Researcher: The target is archaeal thioredoxin 1: MEVKVLDFTGKWCSTCIVLDKILESEVIPKYKGRVEFAKIDIEEKENLAEQHEILSVPTLILLKDGEEVWRKSGSISKDEVIKKLDEAVK

The starting antibody Fv, numbered sequentially along each chain, is: VH: EVQLLESGGGLVQPGGSLRLSCAASGFEKRRFIYAWVRQAPGKGLEWVSLLLRKGGSSYYADSVKGRFTISRDNSKNTLFLQMNRLRVEDTAVYFCVRFGYLNRPGDELWGRGTLVTVSS VL: DIQMTQSPSTLSASVGDRVTMTCRASQTISHYLAWYQQKPGKAPKLLIYQASKLESGIPSRFSGSGSGTEFTLTISSLQPDDVATYYCQQSFPFRTFGLGTKVEIK

Here is the predicted structure of the unmutated complex.
């Protein structure tokens, strides 16, 4: 079973910066070895952002065995991310 | 060659409903963002709703959220805007627009617009 | 939603003048800024995309500059055909427009 989070972000995006700090300090360490996290800059990876139909940043996409099971854009709380990850790793 | 043609505008009372249609002619191979943009008489442009071609994700301006629904019938290559609980301030010319992804040019198309008048 | 503030509301100039108008975003939008020209009774026409890139078929007297929160559209030598209202638009993630700048000939 493979659980992966795609974090679509932009360098100019202040809400992305806040979310990414929270993920790096409080979320990623909690799931080390169980969840893969990929930070994707939409300006550097435009085709990938288009494939996943990204209309807004930040956008988190949760993949389970390569299949999207959840996404959220804009205002994303740490508690919601942890809840979704705990459900996915079960 | 793709062209956008809106229809379904007209006069409606406050609280009423209308369904706008936007027919796309021709063949579309690329991912686009379909939108409705409106312009009240004598006023500026206001985005109303966005829809991705695939995946079904839709977005709405705060002024219409909960009242308007954007959708697409792929078998007829037609975009729709269902407008419920219409208000006088929804009076506008409604444009169907095809935007390129990440503001990529050359593929952007605008329809001619259809007038919606909400009046007693 | 981001607010897009255009100035001036109306701009009056002579044929041949250099014309400049501005657009400010309430928060940074990088280079995701478009400029549109609209004449009465017509759909808007895209002039400039990604803040500074000229759309195909648009005369070279139009140019755009800026990034982040402040953007400028310039017409190097105003022509009668340029009488119109000009809108800036945040072009990603959403499509928020400014209120427009109406350009007139004196």
């Amino acid at each position: 079973m493979e659980v992966k989070v795609l974090d679509f972000t932009g360098k100019w995006c202040s809400t992305c910066i806040v979310l990414d700090k929270i993920l790096e300090s409080e979320v990623i360490p909690k799931y080390k070895g169980r969840v893969e996290f990929a930070k994707i800059d939409i300006e550097e990876k435009e085709n990938l952002a288009e494939q996943h139909e990204i209309l807004s940043v930040p956008t988190l996409i949760l993949l389970k065995d390569g299949e999207e099971v959840w996404r959220k854009s804009g205002s994303i709380s740490k508690d919601e991310v942890i809840k979704k990850l705990d459900e996915a790793v079960k | 060659e793709v062209q956008l043609l809106e229809s379904g505008g007209g006069l409606v009372q406050p609280g009423g409903s209308l369904r706008l249609s936007c027919a796309a002619s021709g063949f579309e191979k690329r991912r686009f963002i379909y939108a409705w943009v409106r312009q009240a008489p004598g006023k500026g442009l206001e985005w109303v709703s966005l829809l991705l071609r695939k995946g079904g994700s839709s977005y709405y301006a705060d002024s219409v959220k909960g009242r308007f629904t954007i959708s697409r019938d792929n078998s007829k290559n037609t975009l729709f805007l269902q407008m419920n609980r219409l208000r006088v301030e929804d009076t506008a010319v409604y444009f169907c627009v095809r935007f390129g992804y990440l503001n990529r040019p050359g593929d952007e198309l605008w329809g001619r617009g259809t007038l919606v008048t909400v009046s007693s | 939603d981001i607010q897009m503030t255009q100035s001036p509301s109306t701009l009056s100039a002579s044929v041949g003048d250099r014309v400049t108008m501005t657009c400010r975003a309430s928060q940074t939008i990088s280079h995701y800024l478009a400029w549109y020209q609209q004449k009465p009774g017509k759909a808007p026409k895209l002039l400039i995309y990604q803040a500074s890139k000229l759309e195909s078929g648009i005369p070279s007297r139009f140019s755009g500059s800026g990034s982040g929160t402040e953007f400028t559209l310039t017409i190097s030598s105003l022509q009668p055909d340029d009488v119109a209202t000009y809108y800036c638009q945040q072009s990603f993630p959403f499509r928020t427009f400014g209120l427009g700048t109406k350009v007139e000939i004196k």

Modeller: Every structure and binding effect here is inferred by computation, not observed.

Researcher: Take heavy-chain Arg31 to His, Tyr59 to Arg and Tyr101 to Asp, with light-chain Phe92 to Met. Arg31 touches target Glu50, Tyr59 meets Leu55, Tyr101 hydrogen-bonds to the Ala49 and Ile54 backbone, and Phe92 covers Trp12, Ile42 and Leu55. Is this mutant predicted to bind worse than the start?

Modeller: Yes, worse, with no reliable pose. Target Glu50 may repel Asp101, though any replacement could contribute.

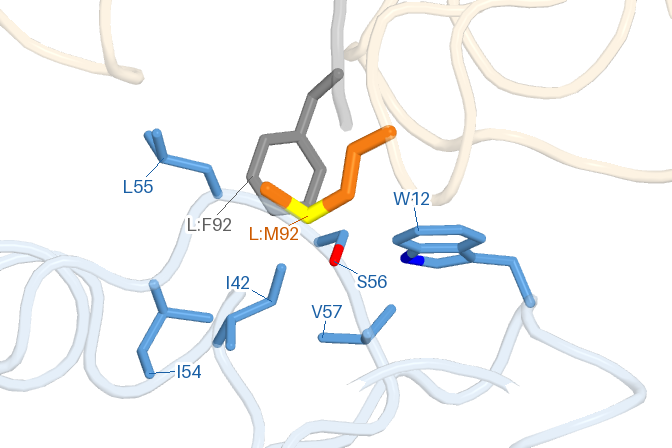
Light-chain Phe92 to Met near target Trp12 and Leu55, with the old side chain gray, the new orange and the target blue. Throughout, dashed lines are the polar contacts of just the one model drawn; the text goes by what most predictions agree on, which may be fewer bonds.

Researcher: Next come heavy-chain Tyr101 to Arg and Asn103 to Leu, with light-chain Ser91 to Leu. Only Tyr101 has steady contacts. Would predicted binding be better or worse?

Modeller: Better, making this the incumbent. The pose shifts: Arg101 hydrogen-bonds to target Asn47, Leu103 lies against Glu50, and Leu91 grazes Leu55. Heavy-chain Arg53 gains a salt bridge to target Glu53. Positive charge plausibly suits this acidic surface.

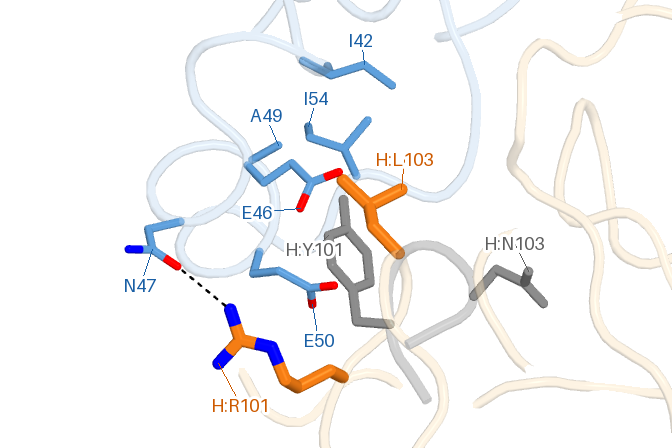
Heavy-chain Tyr101 to Arg and Asn103 to Leu near target Asn47 and Glu50.

Researcher: Consider heavy-chain Leu52 to Ala and Leu103 to Lys, with light-chain Gln50 to His. Leu52 contacts target Glu53 and Leu55, Leu103 meets Glu50, and Gln50 hydrogen-bonds to Glu46. Should I expect binding to hold or change?

Modeller: Expect a large change for the worse. No dependable pose emerges; losing both leucines' packing may outweigh the added charge.

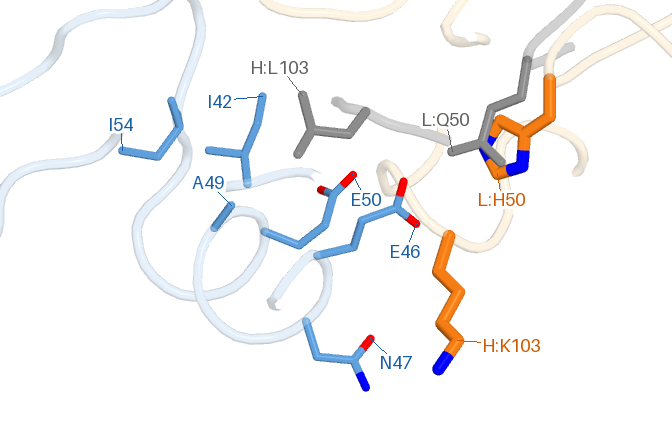
Heavy-chain Leu103 to Lys and light-chain Gln50 to His, overlaid on the earlier pose near target Glu46 and Glu50.

Researcher: Now heavy-chain Arg31 to Asn and Arg104 to Leu, with light-chain Gln27 to Phe and Pro93 to Leu. Arg104's backbone bonds to target Glu50, Pro93 brushes Leu55 and Ser56, and the others lack steady contacts. Is predicted binding worse?

Modeller: No, it's better, and all four carry forward. In a shifted pose, Phe27 meets target Trp12 and Glu43, while Leu93 reaches Ile42, Leu55 and Ser56. Asn31 and Leu104 make no lasting contact, so the light chain's fuller hydrophobic coverage may explain the gain.

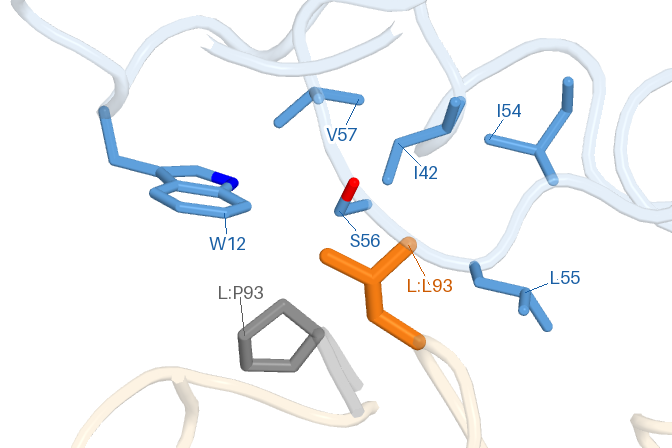
Light-chain Pro93 to Leu near target Ile42, Leu55 and Ser56, with the old binder overlaid on the new pose.

Researcher: What about heavy-chain Leu103 to Phe, with light-chain Tyr32 to Trp and Phe92 to Tyr? All three touch target Glu46, Tyr32 with a hydrogen bond. Does the model favor this mutant or the incumbent?

Modeller: The incumbent, by far. The mutant has no trustworthy pose; three larger side chains may crowd the target's helix.

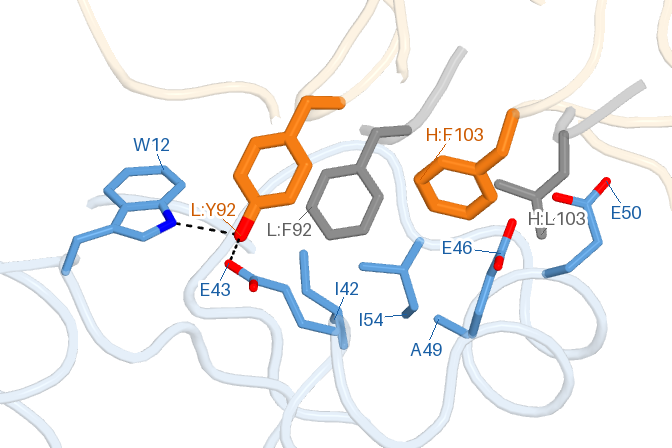
Light-chain Phe92 to Tyr and heavy-chain Leu103 to Phe near target Ile42, Glu46 and Glu50.

Researcher: Take heavy-chain Ser57 to Asp, with light-chain Phe27 to Val and Tyr32 to Arg. Ser57 skims target Arg71, Phe27 covers Trp12 and Glu43, and Tyr32 bonds to Glu46. Should I expect binding to stay intact?

Modeller: No, expect it to be much worse, with the pose uncertain. The new charges look complementary, but perhaps cannot replace the packing of two aromatic rings.

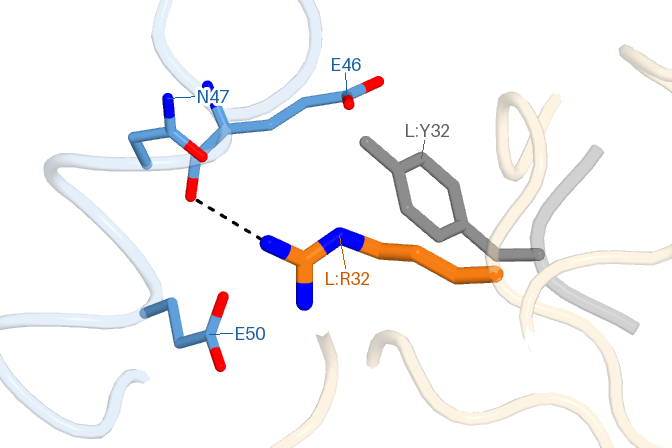
Light-chain Tyr32 to Arg near target Glu46, Asn47 and Glu50.

Researcher: Next are heavy-chain Leu50 to Thr, Leu52 to Pro and Leu102 to Lys, with light-chain Tyr32 to Pro. The leucines all touch target Leu55, Leu50 only lightly, and Tyr32 holds Glu46. Is predicted binding worse?

Modeller: Yes, far worse, without a credible pose. Hydrophobic cover for target Leu55 probably shrinks, and the prolines may distort their loops.

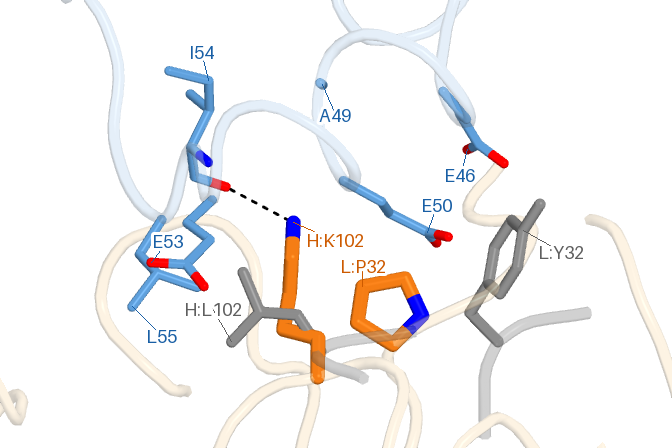
Heavy-chain Leu102 to Lys and light-chain Tyr32 to Pro near target Glu46, Glu53 and Leu55.

Researcher: Consider heavy-chain Phe99 to Leu and Asp107 to Phe, with light-chain His31 to Lys. None touches the target steadily. Would predicted binding be better or worse?

Modeller: Better, so this becomes the incumbent. Lys31 forms a salt bridge with target Glu46, and as the pose shifts, heavy-chain Arg53 forms one with Glu50. Charge pairing is a likely reason, though Leu99 and Phe107, still without steady contacts, could help indirectly.

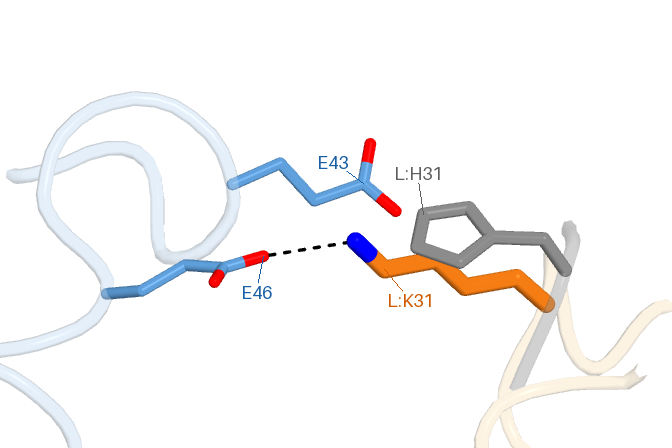
Light-chain His31 to Lys near target Glu43 and Glu46, with the old binder overlaid on the new pose.

Researcher: Now heavy-chain Leu50 to Tyr and Leu52 to Glu, with light-chain Phe92 to Leu and Leu93 to Phe. All three leucines contact target Leu55, Leu93 also backbone to backbone, while Phe92 meets Trp12 and Ser56. Should I expect a change in binding?

Modeller: Yes, for the worse. The pose moves, with Glu52 against target Arg71 and Phe93 against Gly74. Tyr50 only brushes Leu55, and Leu92 keeps just Trp12. Losing the backbone bond and heavy-chain Arg53's salt bridge to target Glu50 probably hurts.

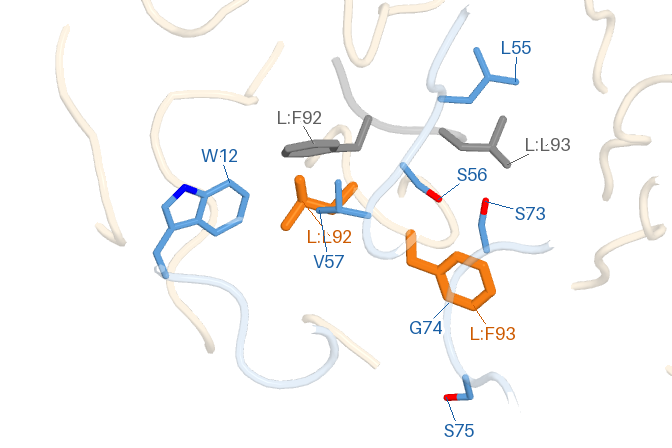
Light-chain Phe92 to Leu and Leu93 to Phe near target Trp12, Leu55 and Gly74.

Researcher: Take heavy-chain Leu52 to Gly, Arg101 to Tyr and Leu103 to Phe, with light-chain Phe92 to Met. Leu52 contacts target Glu53 and Leu55, Arg101 grazes Glu50, Leu103 spans Ile42, Glu46, Ala49 and Glu50, and Phe92 meets Trp12 and Ser56. Is predicted binding worse?

Modeller: Yes, far worse. Met92 gains target Cys13 and Val57, but Gly52 loses Leu55, Phe103 loses Ala49 and Glu50, and Tyr101 only grazes Glu50. The heavy chain's losses seem to dominate.

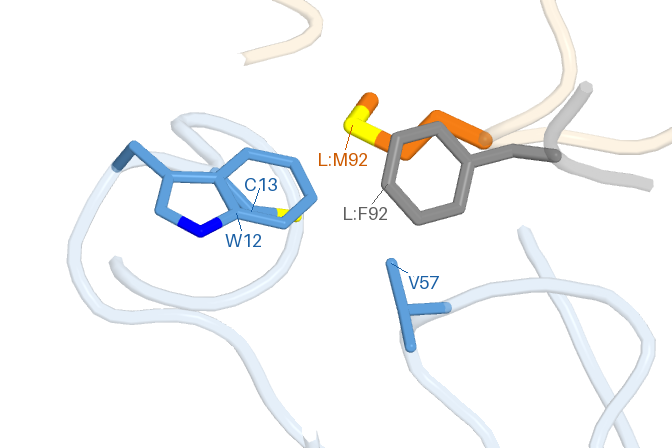
Light-chain Phe92 to Met near target Trp12, Cys13 and Val57, with the old binder overlaid on the new pose.

Researcher: What about heavy-chain Leu52 to Tyr and Arg101 to Gly, with light-chain Arg95 to Ile? Leu52 sits against target Glu53 and Leu55; the arginines brush Glu50 and Leu55 respectively. Better or worse in the model?

Modeller: Much worse, with no convincing pose. Tyrosine may fit poorly where leucine sits, and removing two positive charges could weaken attraction to the acidic face.

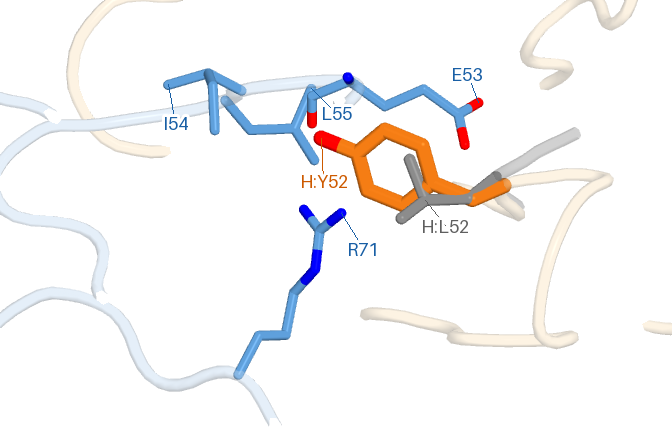
Heavy-chain Leu52 to Tyr, overlaid on the earlier pose near target Glu53, Leu55 and Arg71.

Researcher: Next come heavy-chain Ser57 to Thr and Leu102 to Gln, with light-chain Phe94 to Pro. Only Leu102 touches the target, lightly, at Glu50. Should I expect binding to stay intact or change?

Modeller: Expect a change for the better; this is the new incumbent. Gln102 still only skims target Glu50, and Thr57 and Pro94 make no steady contact. Heavy-chain Ile33 gains target Leu55 as Tyr59 loses it, but contacts don't clearly explain the improvement.

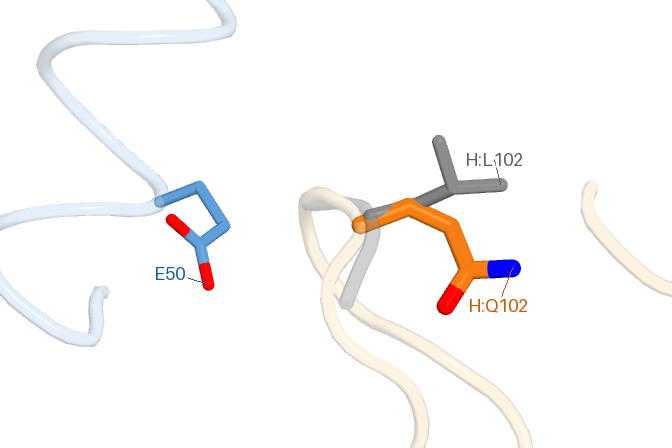
Heavy-chain Leu102 to Gln beside target Glu50.

Researcher: Consider heavy-chain Leu99 to Ile, with light-chain Phe27 to Trp, Tyr32 to Ser and Phe92 to Tyr. Leu99 grazes target Leu55 and Phe27 grazes Ser14. Tyr32 and Phe92 flank Trp12, and Tyr32 hydrogen-bonds to Glu43. Is predicted binding worse?

Modeller: Yes, by a wide margin. Ile99 and Trp27 pack more closely and Tyr92 keeps target Trp12, but Ser32 scarcely reaches it and loses Glu43. Light-chain Lys31's salt bridge also disappears. Those losses probably outweigh the gains.

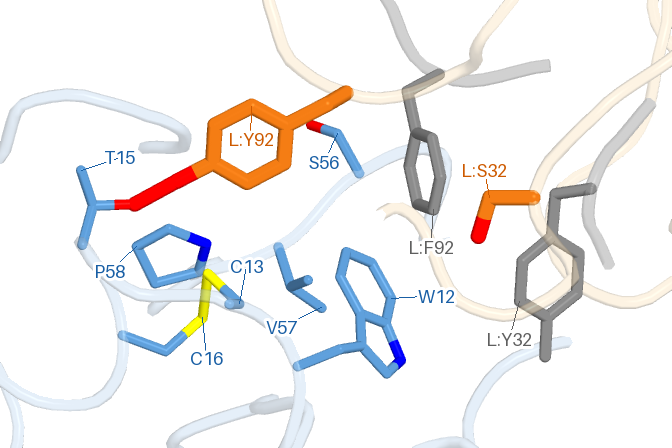
Light-chain Phe92 to Tyr and Tyr32 to Ser near target Trp12, Ser56 and Val57.

Researcher: Now heavy-chain Leu52 to Asn, with light-chain Tyr32 to Glu and Leu93 to Phe. Leu52 contacts target Glu53 and Arg71, Tyr32 holds Trp12 and Glu43, and Leu93 grips Leu55. Would predicted binding improve or decline?

Modeller: It declines sharply, leaving no reliable pose. All three established contacts are at risk, and target Glu43 may repel Glu32.

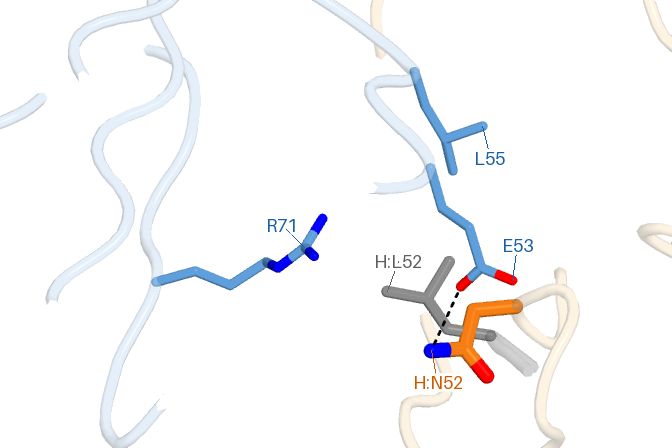
Heavy-chain Leu52 to Asn near target Glu53, Leu55 and Arg71.

Researcher: Take heavy-chain Lys54 to Arg, Ser58 to Ala and Gln102 to Leu, with light-chain Leu93 to Pro. Lys54's backbone bonds to target Glu53 and Leu93's to Leu55. Gln102 skims Glu50, and Ser58 has no steady contact. Should I expect binding to hold?

Modeller: No, expect it to be far worse. Both backbone bonds vanish, as does heavy-chain Arg53's salt bridge to target Glu50. Pro93 lies against target Ser56 instead of Leu55; proline's missing backbone NH may contribute.

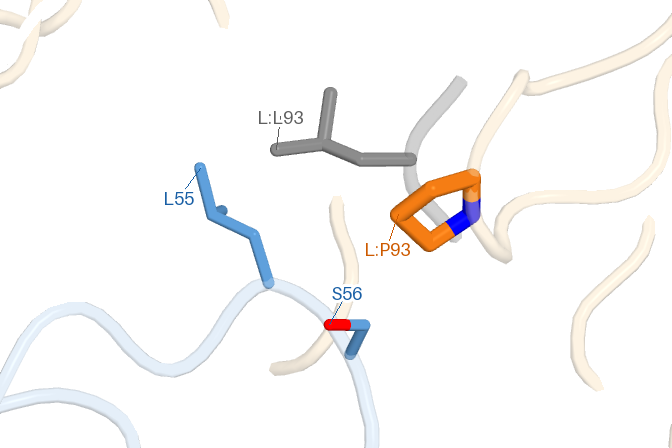
Light-chain Leu93 to Pro near target Leu55 and Ser56.

Researcher: Which design is best overall?

Modeller: The incumbent that adds heavy-chain Thr57 and Gln102 and light-chain Pro94 to the earlier retained replacements. It has a confident modelled interface and is predicted to bind far better than the start: VH: EVQLLESGGGLVQPGGSLRLSCAASGFEKRNFIYAWVRQAPGKGLEWVSLLLRKGGTSYYADSVKGRFTISRDNSKNTLFLQMNRLRVEDTAVYFCVRLGRQLLPGFELWGRGTLVTVSS VL: DIQMTQSPSTLSASVGDRVTMTCRASFTISKYLAWYQQKPGKAPKLLIYQASKLESGIPSRFSGSGSGTEFTLTISSLQPDDVATYYCQQLFLPRTFGLGTKVEIK

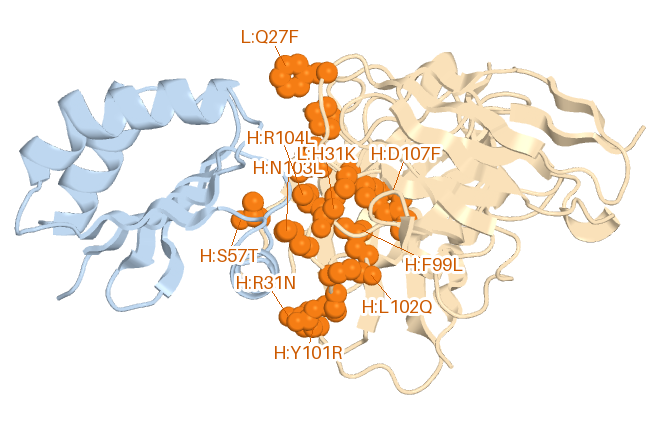
The final complex, with the target pale blue, the binder pale orange and changed side chains as orange spheres.

Researcher: What does this target want from a binder?

Modeller: The predictions favor positive charges facing its glutamates: heavy-chain Arg53 for Glu50 and Glu53, heavy-chain Arg101 for Glu50, and light-chain Lys31 for Glu46. They favor aliphatic side chains around target Leu55, from heavy-chain Ile33, Leu50 and Leu104 and light-chain Leu93, which adds a backbone bond. Heavy-chain Leu52 packs against target Glu53 and Arg71, and Leu103 against Ile42, Glu46 and Ala49. Target Trp12 suits aromatic neighbors, light-chain Phe92 and Tyr32, the latter also hydrogen-bonding to Glu43.

They disfavor acids near the glutamates and replacing heavy-chain Leu52 or Leu103, or light-chain Tyr32, Phe92 or Leu93. Replacements always come in groups, so each preference remains an inference.